The target was a GreA/GreB family elongation factor from Propionivibrio, possibly a single domain of it.

Target sequence: MQRMVPNKLLTCVSALDKSRLEALIEREFADRALSSSAIKVLHRLRTADLVVQPDDVPRDLVTMNSTVRLVDPIGCEEWELTLVYPEEHDPEENCWSILSTVGAEVFGHRIYQPTRAKRPDSESASWVVADIPFQPEARNWMTM

Starting minibinder: MSEKEKKIIREANEAMLETEDEAEERDLSMEEEVELFKEKLSEYGDVDEILEFFKRKAKDPAFSEGPHGYLFQMIQAIIELLEEEEEEEEEENN

Computed backbone of the complex, before any changes:
């Protein structure tokens, strides 16, 4: 008998994010070596267990343009950021590019999944995705 | 939460981060990742004692459904792996 892995543990990416991010990485690194952040993102896109249409994206998945709340439950700190494309990168507004270290670390994670993302001014190292206050794919559900 | 309990959770989280790093580098399936997580946990302590700790804590929704919920799901996946292996061994010995 085969054991089924819970869906919450399966890695997932929307087909739209996959298509757009592969195109972005191909364009940004056409004539130079991939950065470590780009390699990480590309691996997550290529190794995803599930590639789903935007309507089927789980509500607990960090997607492009999501606003994500991170917590360190041991150090009692929290941090809210928005995952954006490079042209919208603005750390002072907590908008972090997918190609930044922070953005690459949180992309594709689920609520309560640990991450190596670190707030620049914090020594805390035990960050967990705690909530996704805004996920573009789920916005229609927020009015119901 | 006691300092001992915080240490167990902190070490399990570290083992999970180490597992995720290696799984991404090696392109592991989730089943392979669960096996690797069990190995990483064993580097921090007795796996059976760690699993028993999480089994007790899973009875409290504040732990299993809160910020540690992903960790609990991964621990549960290890528990199910071990139970499946015990069932297969019993069927083969019968």
């Amino acid at each position: 008998m085969q054991r089924m892995v819970p869906n919450k543990l399966l890695t997932c990416v929307s087909a739209l994010d996959k298509s757009r991010l592969e195109a972005l990485i191909e364009r940004e690194f056409a004539d130079r070596a991939l950065s470590s952040s780009a390699i990480k993102v590309l691996h997550r896109l290529r190794t995803a267990d599930l590639v789903v249409q935007p309507d089927d994206v789980p509500r607990d998945l960090v997607t492009m343009n999501s606003t994500v709340r991170l917590v360190d439950p041991i150090g009692c700190e929290e941090w809210e950021l928005t995952l954006v494309y490079p042209e919208e990168h603005d750390p002072e507004e907590n908008c972090w590019s997918i190609l930044s270290t922070v953005g690459a670390e949180v992309f594709g994670h689920r609520i309560y999944q640990p991450t190596r993302a670190k707030r620049p001014d914090s020594e805390s190292a035990s960050w967990v995705v705690a909530d996704i206050p805004f996920q573009p794919e789920a916005r229609n559900w927020m009015t119901m | 939460m006691s300092e001992k309990e915080k240490k167990i959770i902190r070490e399990a989280n570290e083992a999970m981060l180490e597992t995720e790093d290696e799984a991404e580098e090696r392109d592991l399936s989730m089943e392979e990742e669960v096996e690797l997580f069990k190995e990483k946990l064993s580097e921090y302590g007795d796996v059976d004692e760690i699993l028993e700790f999480f089994k007790r804590k899973a009875k409290d929704p504040a732990f299993s459904e809160g910020p540690h919920g992903y960790l609990f799901q991964m621990i549960q996946a290890i528990i199910e792996l071990l139970e499946e292996e015990e069932e297969e061994e019993e069927e083969e010995n019968n």

Every structure and binding outcome here came from prediction, and none was measured.

The first variant, with threonine in place of the binder's Leu17, was predicted to bind far worse than the starting sequence. From helix 1, leucine had packed against the target's Pro114, Thr115 and Arg116. Threonine gave no reliable complex, probably being too short and polar to cover that loop.

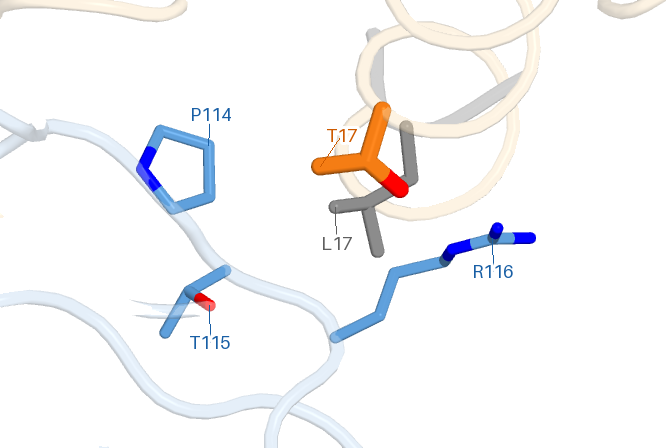
Threonine in place of Leu17 by the target's Pro114, Thr115 and Arg116, with the old side chain gray, the new orange and target residues blue. These views use one predicted model apiece and draw its polar contacts as dashes; only those that persist from model to model count as bonds in the text.

Methionine in place of Asn13, also in helix 1, left the score about level. Asparagine had grazed the target's Pro114, and methionine only brushed its Ser126 and Val128, apparently trading one marginal contact for another. The change was not kept.

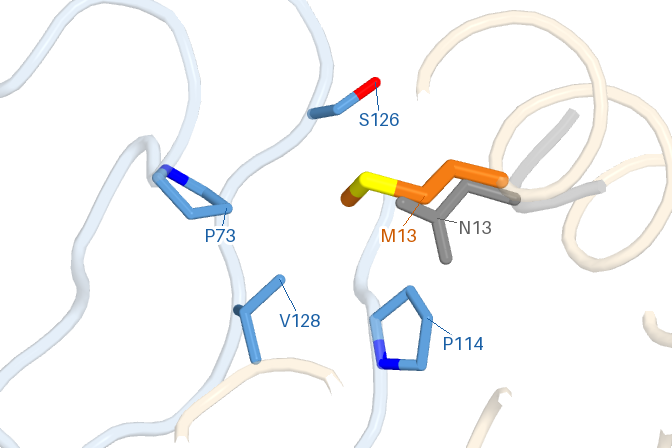
Methionine in place of Asn13, with target Pro73, Pro114, Ser126 and Val128.

With threonine in place of Met74, in helix 5, the variant was far inferior by the score. Methionine had rested on the target's Leu9, and without it no dependable binding pose emerged. Reaching that leucine likely took a long, nonpolar side chain.

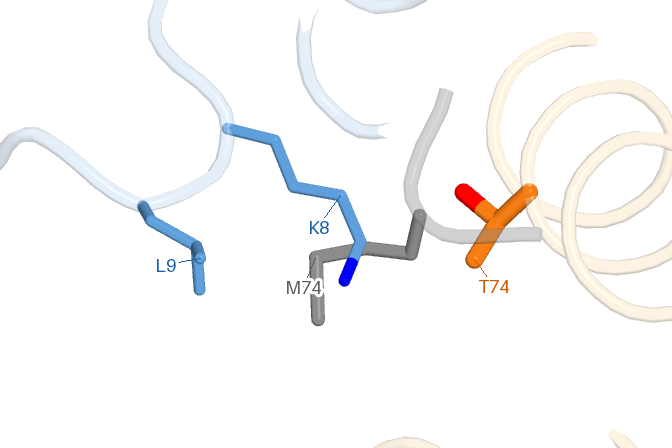
Threonine in place of Met74, with target Lys8 and Leu9.

Phenylalanine in place of Leu81, further along helix 5, was predicted to bind much worse. The complex could not be modelled with confidence, although leucine had made no consistent target contact. The contacts did not explain the loss.

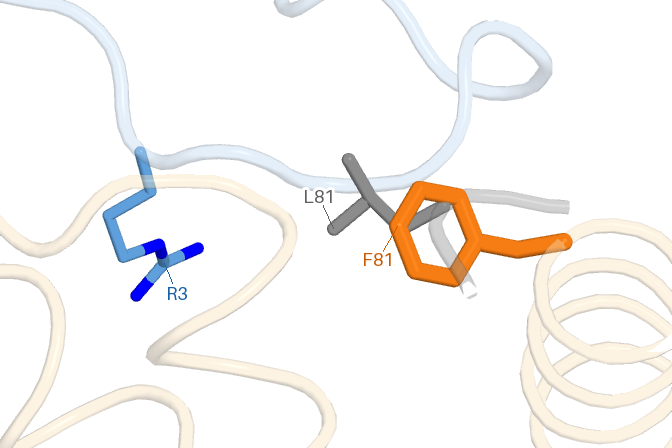
Phenylalanine in place of Leu81, with target Arg3.

Glutamine in place of Glu20, in helix 1, was superior by the score and gave the new parent sequence. Glutamate had formed a salt bridge with the target's Arg44 and a hydrogen bond to His109. Glutamine instead hydrogen-bonded to the target's Gln113 and the backbone of Pro114, where the binder's Leu71 now packed too. An amide can donate hydrogen bonds as well as accept them, which may have suited this loop better than a carboxylate.

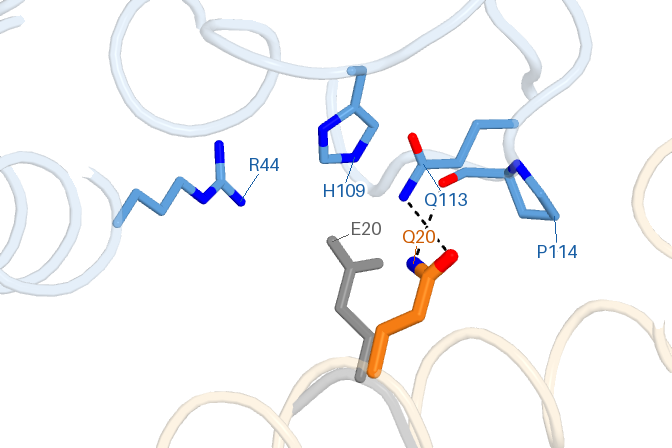
Glutamine in place of Glu20, with target Arg44, His109, Gln113 and Pro114.

Aspartate in place of Glu24 was predicted to bind better and was carried forward. Both acids, at the end of helix 1, formed a salt bridge with the target's Arg44. Glutamate had also packed on the target's His43 and hydrogen-bonded to it through backbone, whereas aspartate lay against Lys40 and the binder's Arg26 took up a backbone bond to His43. The shorter acid perhaps seated this end better, even though the binder's Asp21 came near the target's like-charged Glu105.

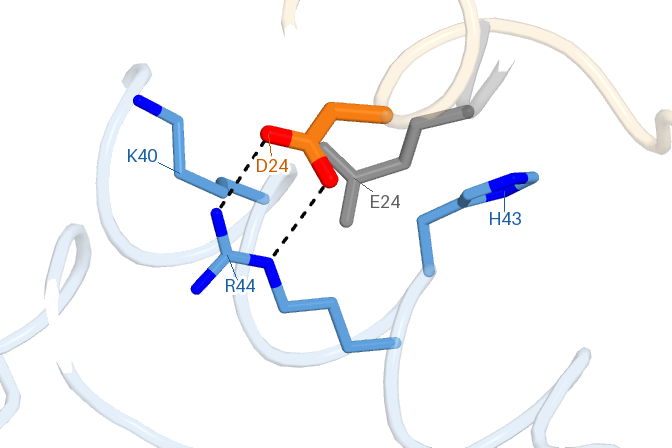
Aspartate in place of Glu24, with target Lys40, His43 and Arg44.

Leucine in place of Arg10, in helix 1, proved far inferior to the parent sequence by the score. Arginine had packed on the target's Ile74, and leucine reached both Ile74 and Pro73. However, the binder's Asp24 lost its salt bridge and Arg26 its backbone bond, suggesting that extra packing here pulled the helix's other end out of position.

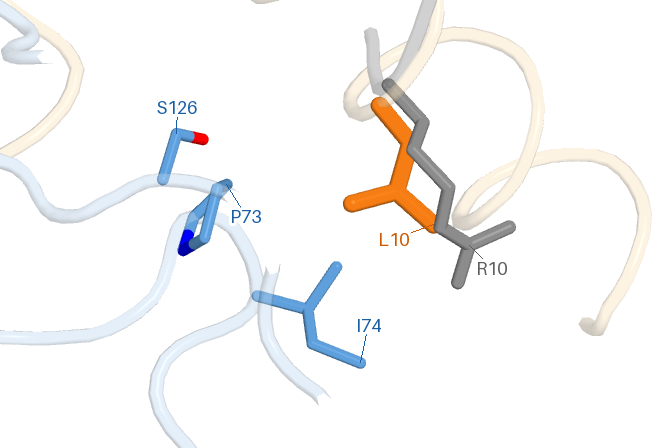
Leucine in place of Arg10, with target Pro73, Ile74 and Ser126.

Methionine in place of Asn13, tried on the updated parent sequence, was predicted to bind far worse. Asparagine by now packed on the target's Pro114 and Ser126. Methionine contacted the target's Pro73, Pro114 and Val128, but the binder's Gln20 lost both hydrogen bonds. A change tolerated earlier seemed to conflict with the interface built around Gln20.

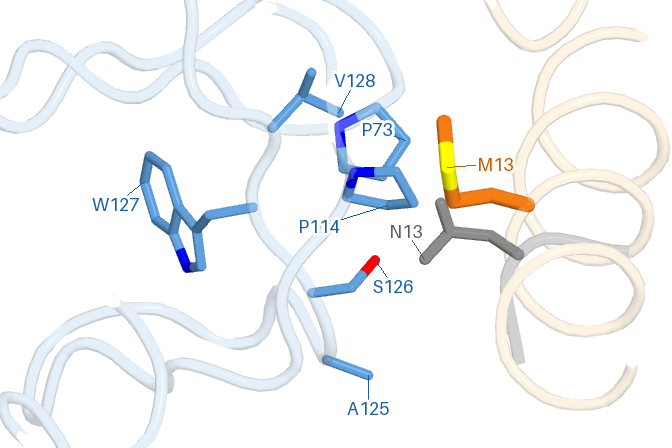
Methionine in place of Asn13, with target Pro73, Pro114 and Ala125 to Val128.

A variant combining methionine in place of Asn13, glutamate in place of Gln73 and phenylalanine in place of Leu81 was inferior by the score. Methionine packed on the target's Pro114 and Val128, and phenylalanine on its Arg3 and Val5. Glutamate, in helix 5, gave up glutamine's packing on the target's Lys8 and Leu9 and only skimmed Pro6. The binder's Asp24 and Arg26 again lost their polar links, but no single change could be blamed.

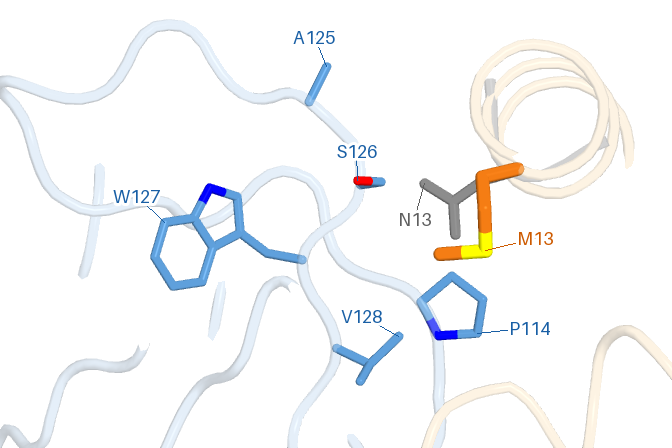
Methionine in place of Asn13, with target Pro114 and Ala125 to Val128.

Predicted binding was much worse with alanine in place of Pro67. This loop proline had packed on the target's Pro73 and Tyr112, and alanine yielded no trustworthy pose. The ring probably supplied both a contact surface and a rigid loop shape.

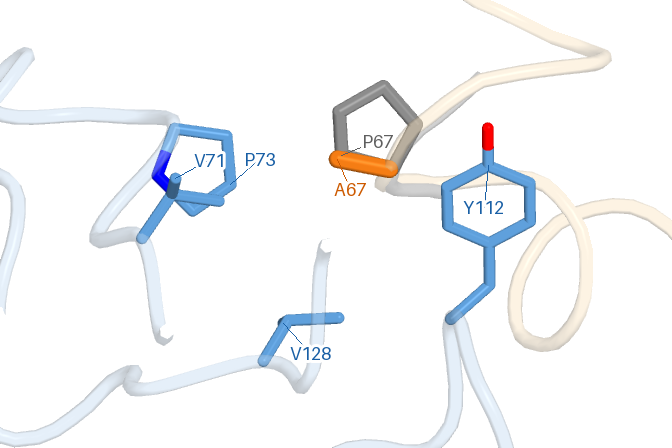
Alanine in place of Pro67, with target Val71, Pro73, Tyr112 and Val128.

Aspartate in place of Glu31, in helix 2, made little difference to the score and was set aside. Packing against the target's Arg3 became a salt bridge to it, which may have been too exposed to solvent to matter.

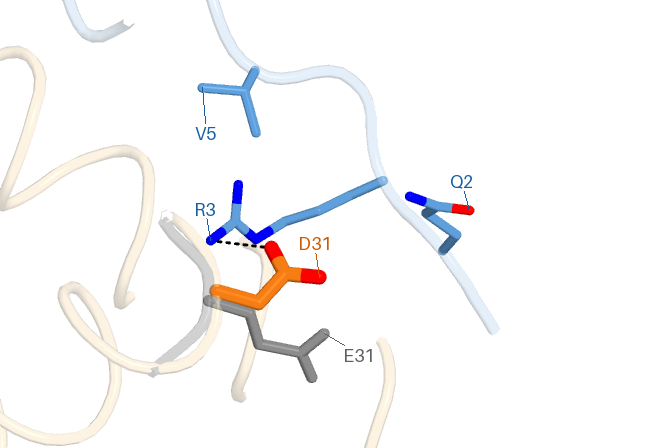
Aspartate in place of Glu31, with target Gln2, Arg3 and Val5.

Valine in place of Thr19, alanine in place of Glu33 and glutamine in place of Glu84 were together predicted to bind better, and all three entered the parent sequence. Positions 19 and 33, in helices 1 and 2, had no consistent target contact before or after. In helix 5, Glu84 had packed on the target's Met1, and glutamine hydrogen-bonded to that residue's backbone. The binder's Asp21 also no longer sat close to the target's Glu105. This variant could not show which change helped.

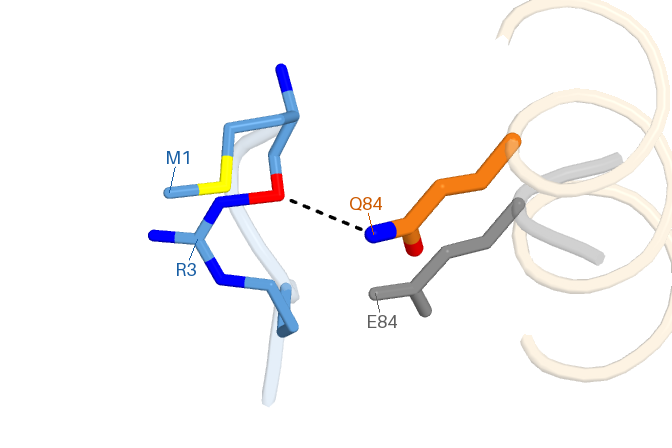
Glutamine in place of Glu84, with target Met1 and Arg3.

Valine in place of Ile9, glutamate in place of Arg10 and valine in place of Pro67 made a variant far inferior by the score. The binder's Ile9 and Arg10 had both packed on the target's Ile74, but Val9 lost steady contact and Glu10 hardly reached it. Val67 merely grazed the target's Pro73 and nearby residues. The binder's Met16, Gln20 and Tyr70 also lost contacts, suggesting a general loosening that could not be assigned to one change.

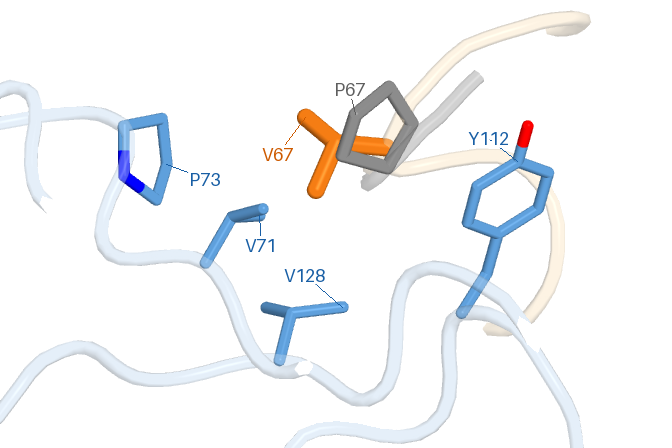
Valine in place of Pro67, with target Val71, Pro73, Tyr112 and Val128.

Glutamate in place of Leu17, leucine in place of Glu65 and tryptophan in place of Leu71 were jointly predicted to bind far worse. No reliable complex was obtained. Both original leucines had packed on the target's Pro114, while Glu65, in helix 4, had only brushed its Tyr112. Charge or bulk against that proline was a plausible cause, though neither was isolated.

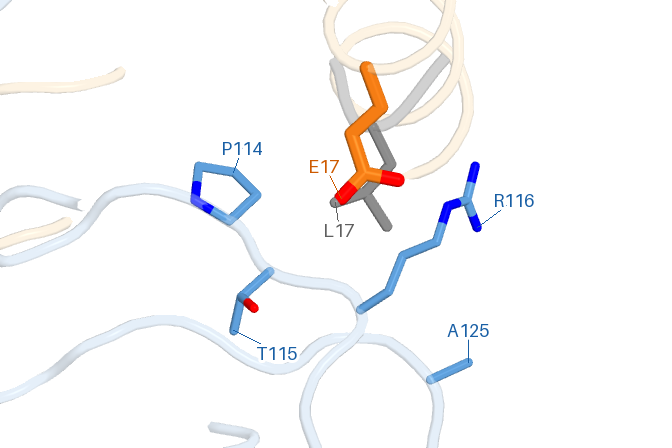
Glutamate in place of Leu17, laid onto the earlier design's pose, with target Pro114, Thr115, Arg116 and Ala125.

Restoring glutamate in place of Gln84 left predicted binding about the same, and glutamine stayed. The hydrogen bond to the backbone of the target's Met1 gave way to packing and a salt bridge with Arg3. The earlier three-change gain therefore probably owed more to Val19, Ala33 or both.

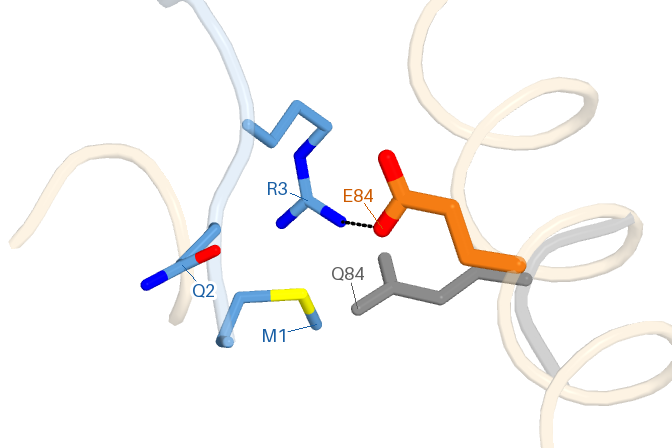
Glutamate in place of Gln84, with target Met1, Gln2 and Arg3.

Phenylalanine in place of Leu81, alone on this parent sequence, was far inferior by the score. Leucine had no steady target contact, and the ring scarcely met the target's Arg3. The binder's Lys6 and Ile9 came off the target's Ile74, so the added bulk may have disturbed the binder's seating indirectly.

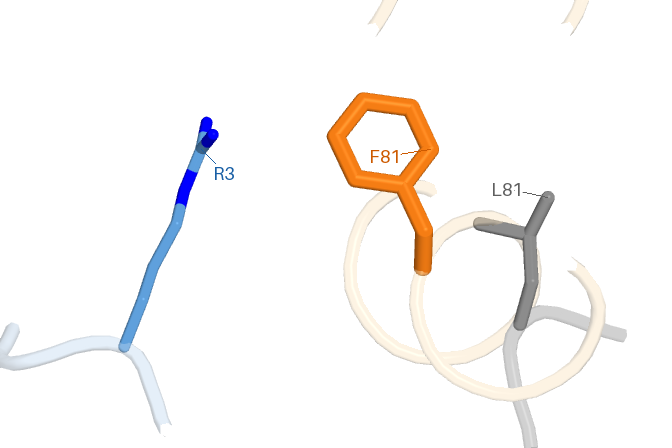
Phenylalanine in place of Leu81, with target Arg3.

The score hardly moved with glutamine in place of Glu14, in helix 1, and the change was dropped. A salt bridge to the target's Arg116 faded to a slight touch. It seemed dispensable, perhaps because the binder's Asp21 also paired with that arginine.

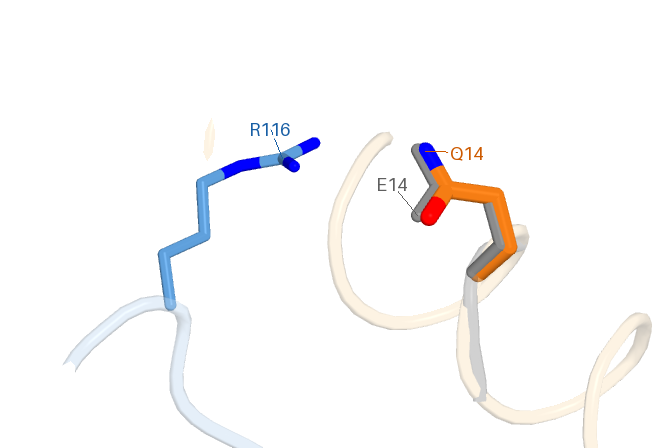
Glutamine in place of Glu14, with target Arg116.

Glutamate in place of Gln73, on its own, was predicted to bind much worse. Glutamine had packed on the target's Leu9, whereas glutamate barely reached its Lys8. The binder's Leu71 and Asp27 also left the target's Pro114 and Thr47, respectively. A charge beside the nonpolar Leu9 was probably unfavorable, even with a lysine nearby.

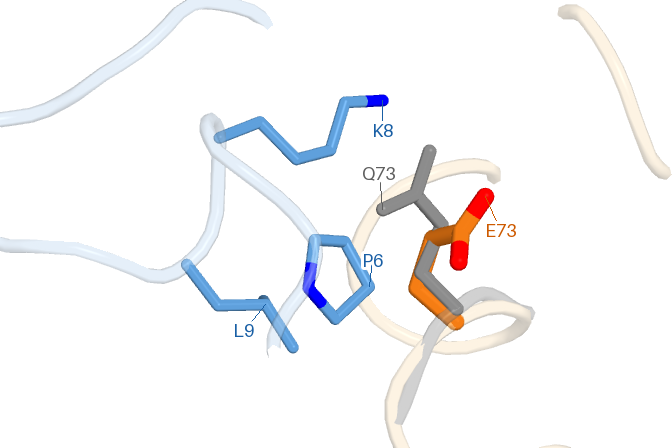
Glutamate in place of Gln73, with target Pro6, Lys8 and Leu9.

The best design carried Val19, Gln20, Asp24, Ala33 and Gln84. It had a confidently modelled interface and was predicted to bind far better than the starting sequence.

Final minibinder: MSEKEKKIIREANEAMLEVQDEADERDLSMEEAVELFKEKLSEYGDVDEILEFFKRKAKDPAFSEGPHGYLFQMIQAIIELLEQEEEEEEEENN

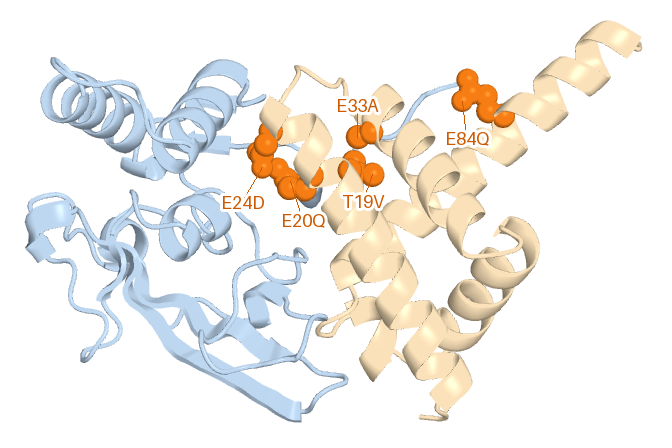
The final complex, with the target pale blue, the binder pale orange and side chains that differ from the start as orange spheres.

The predictions favored a binder that covered three largely nonpolar patches on the target. Its Pro114 loop took the binder's Met16, Leu17, Tyr70 and Leu71. Its Leu9 took the binder's Met30, Tyr70, Gln73 and Met74, and its Pro73 and Ile74 took the binder's Lys6, Ile9, Arg10, Pro67 and His68. Single changes supported keeping leucine at 17, long side chains at 10 and 74, proline at 67 and a neutral residue at 73.

Among polar contacts, the predictions favored an amide at binder position 20, facing the target's Gln113, and a short acid at 24, facing its Arg44. Valine at 19 and alanine at 33 were supported only as part of a group, and salt bridges from 14, 31 and 84 mattered little. The models argued against threonine at 17 or 74, an acid at 73, phenylalanine at 81, and added packing from 10 or 13 that cost the polar links at 20 and 24.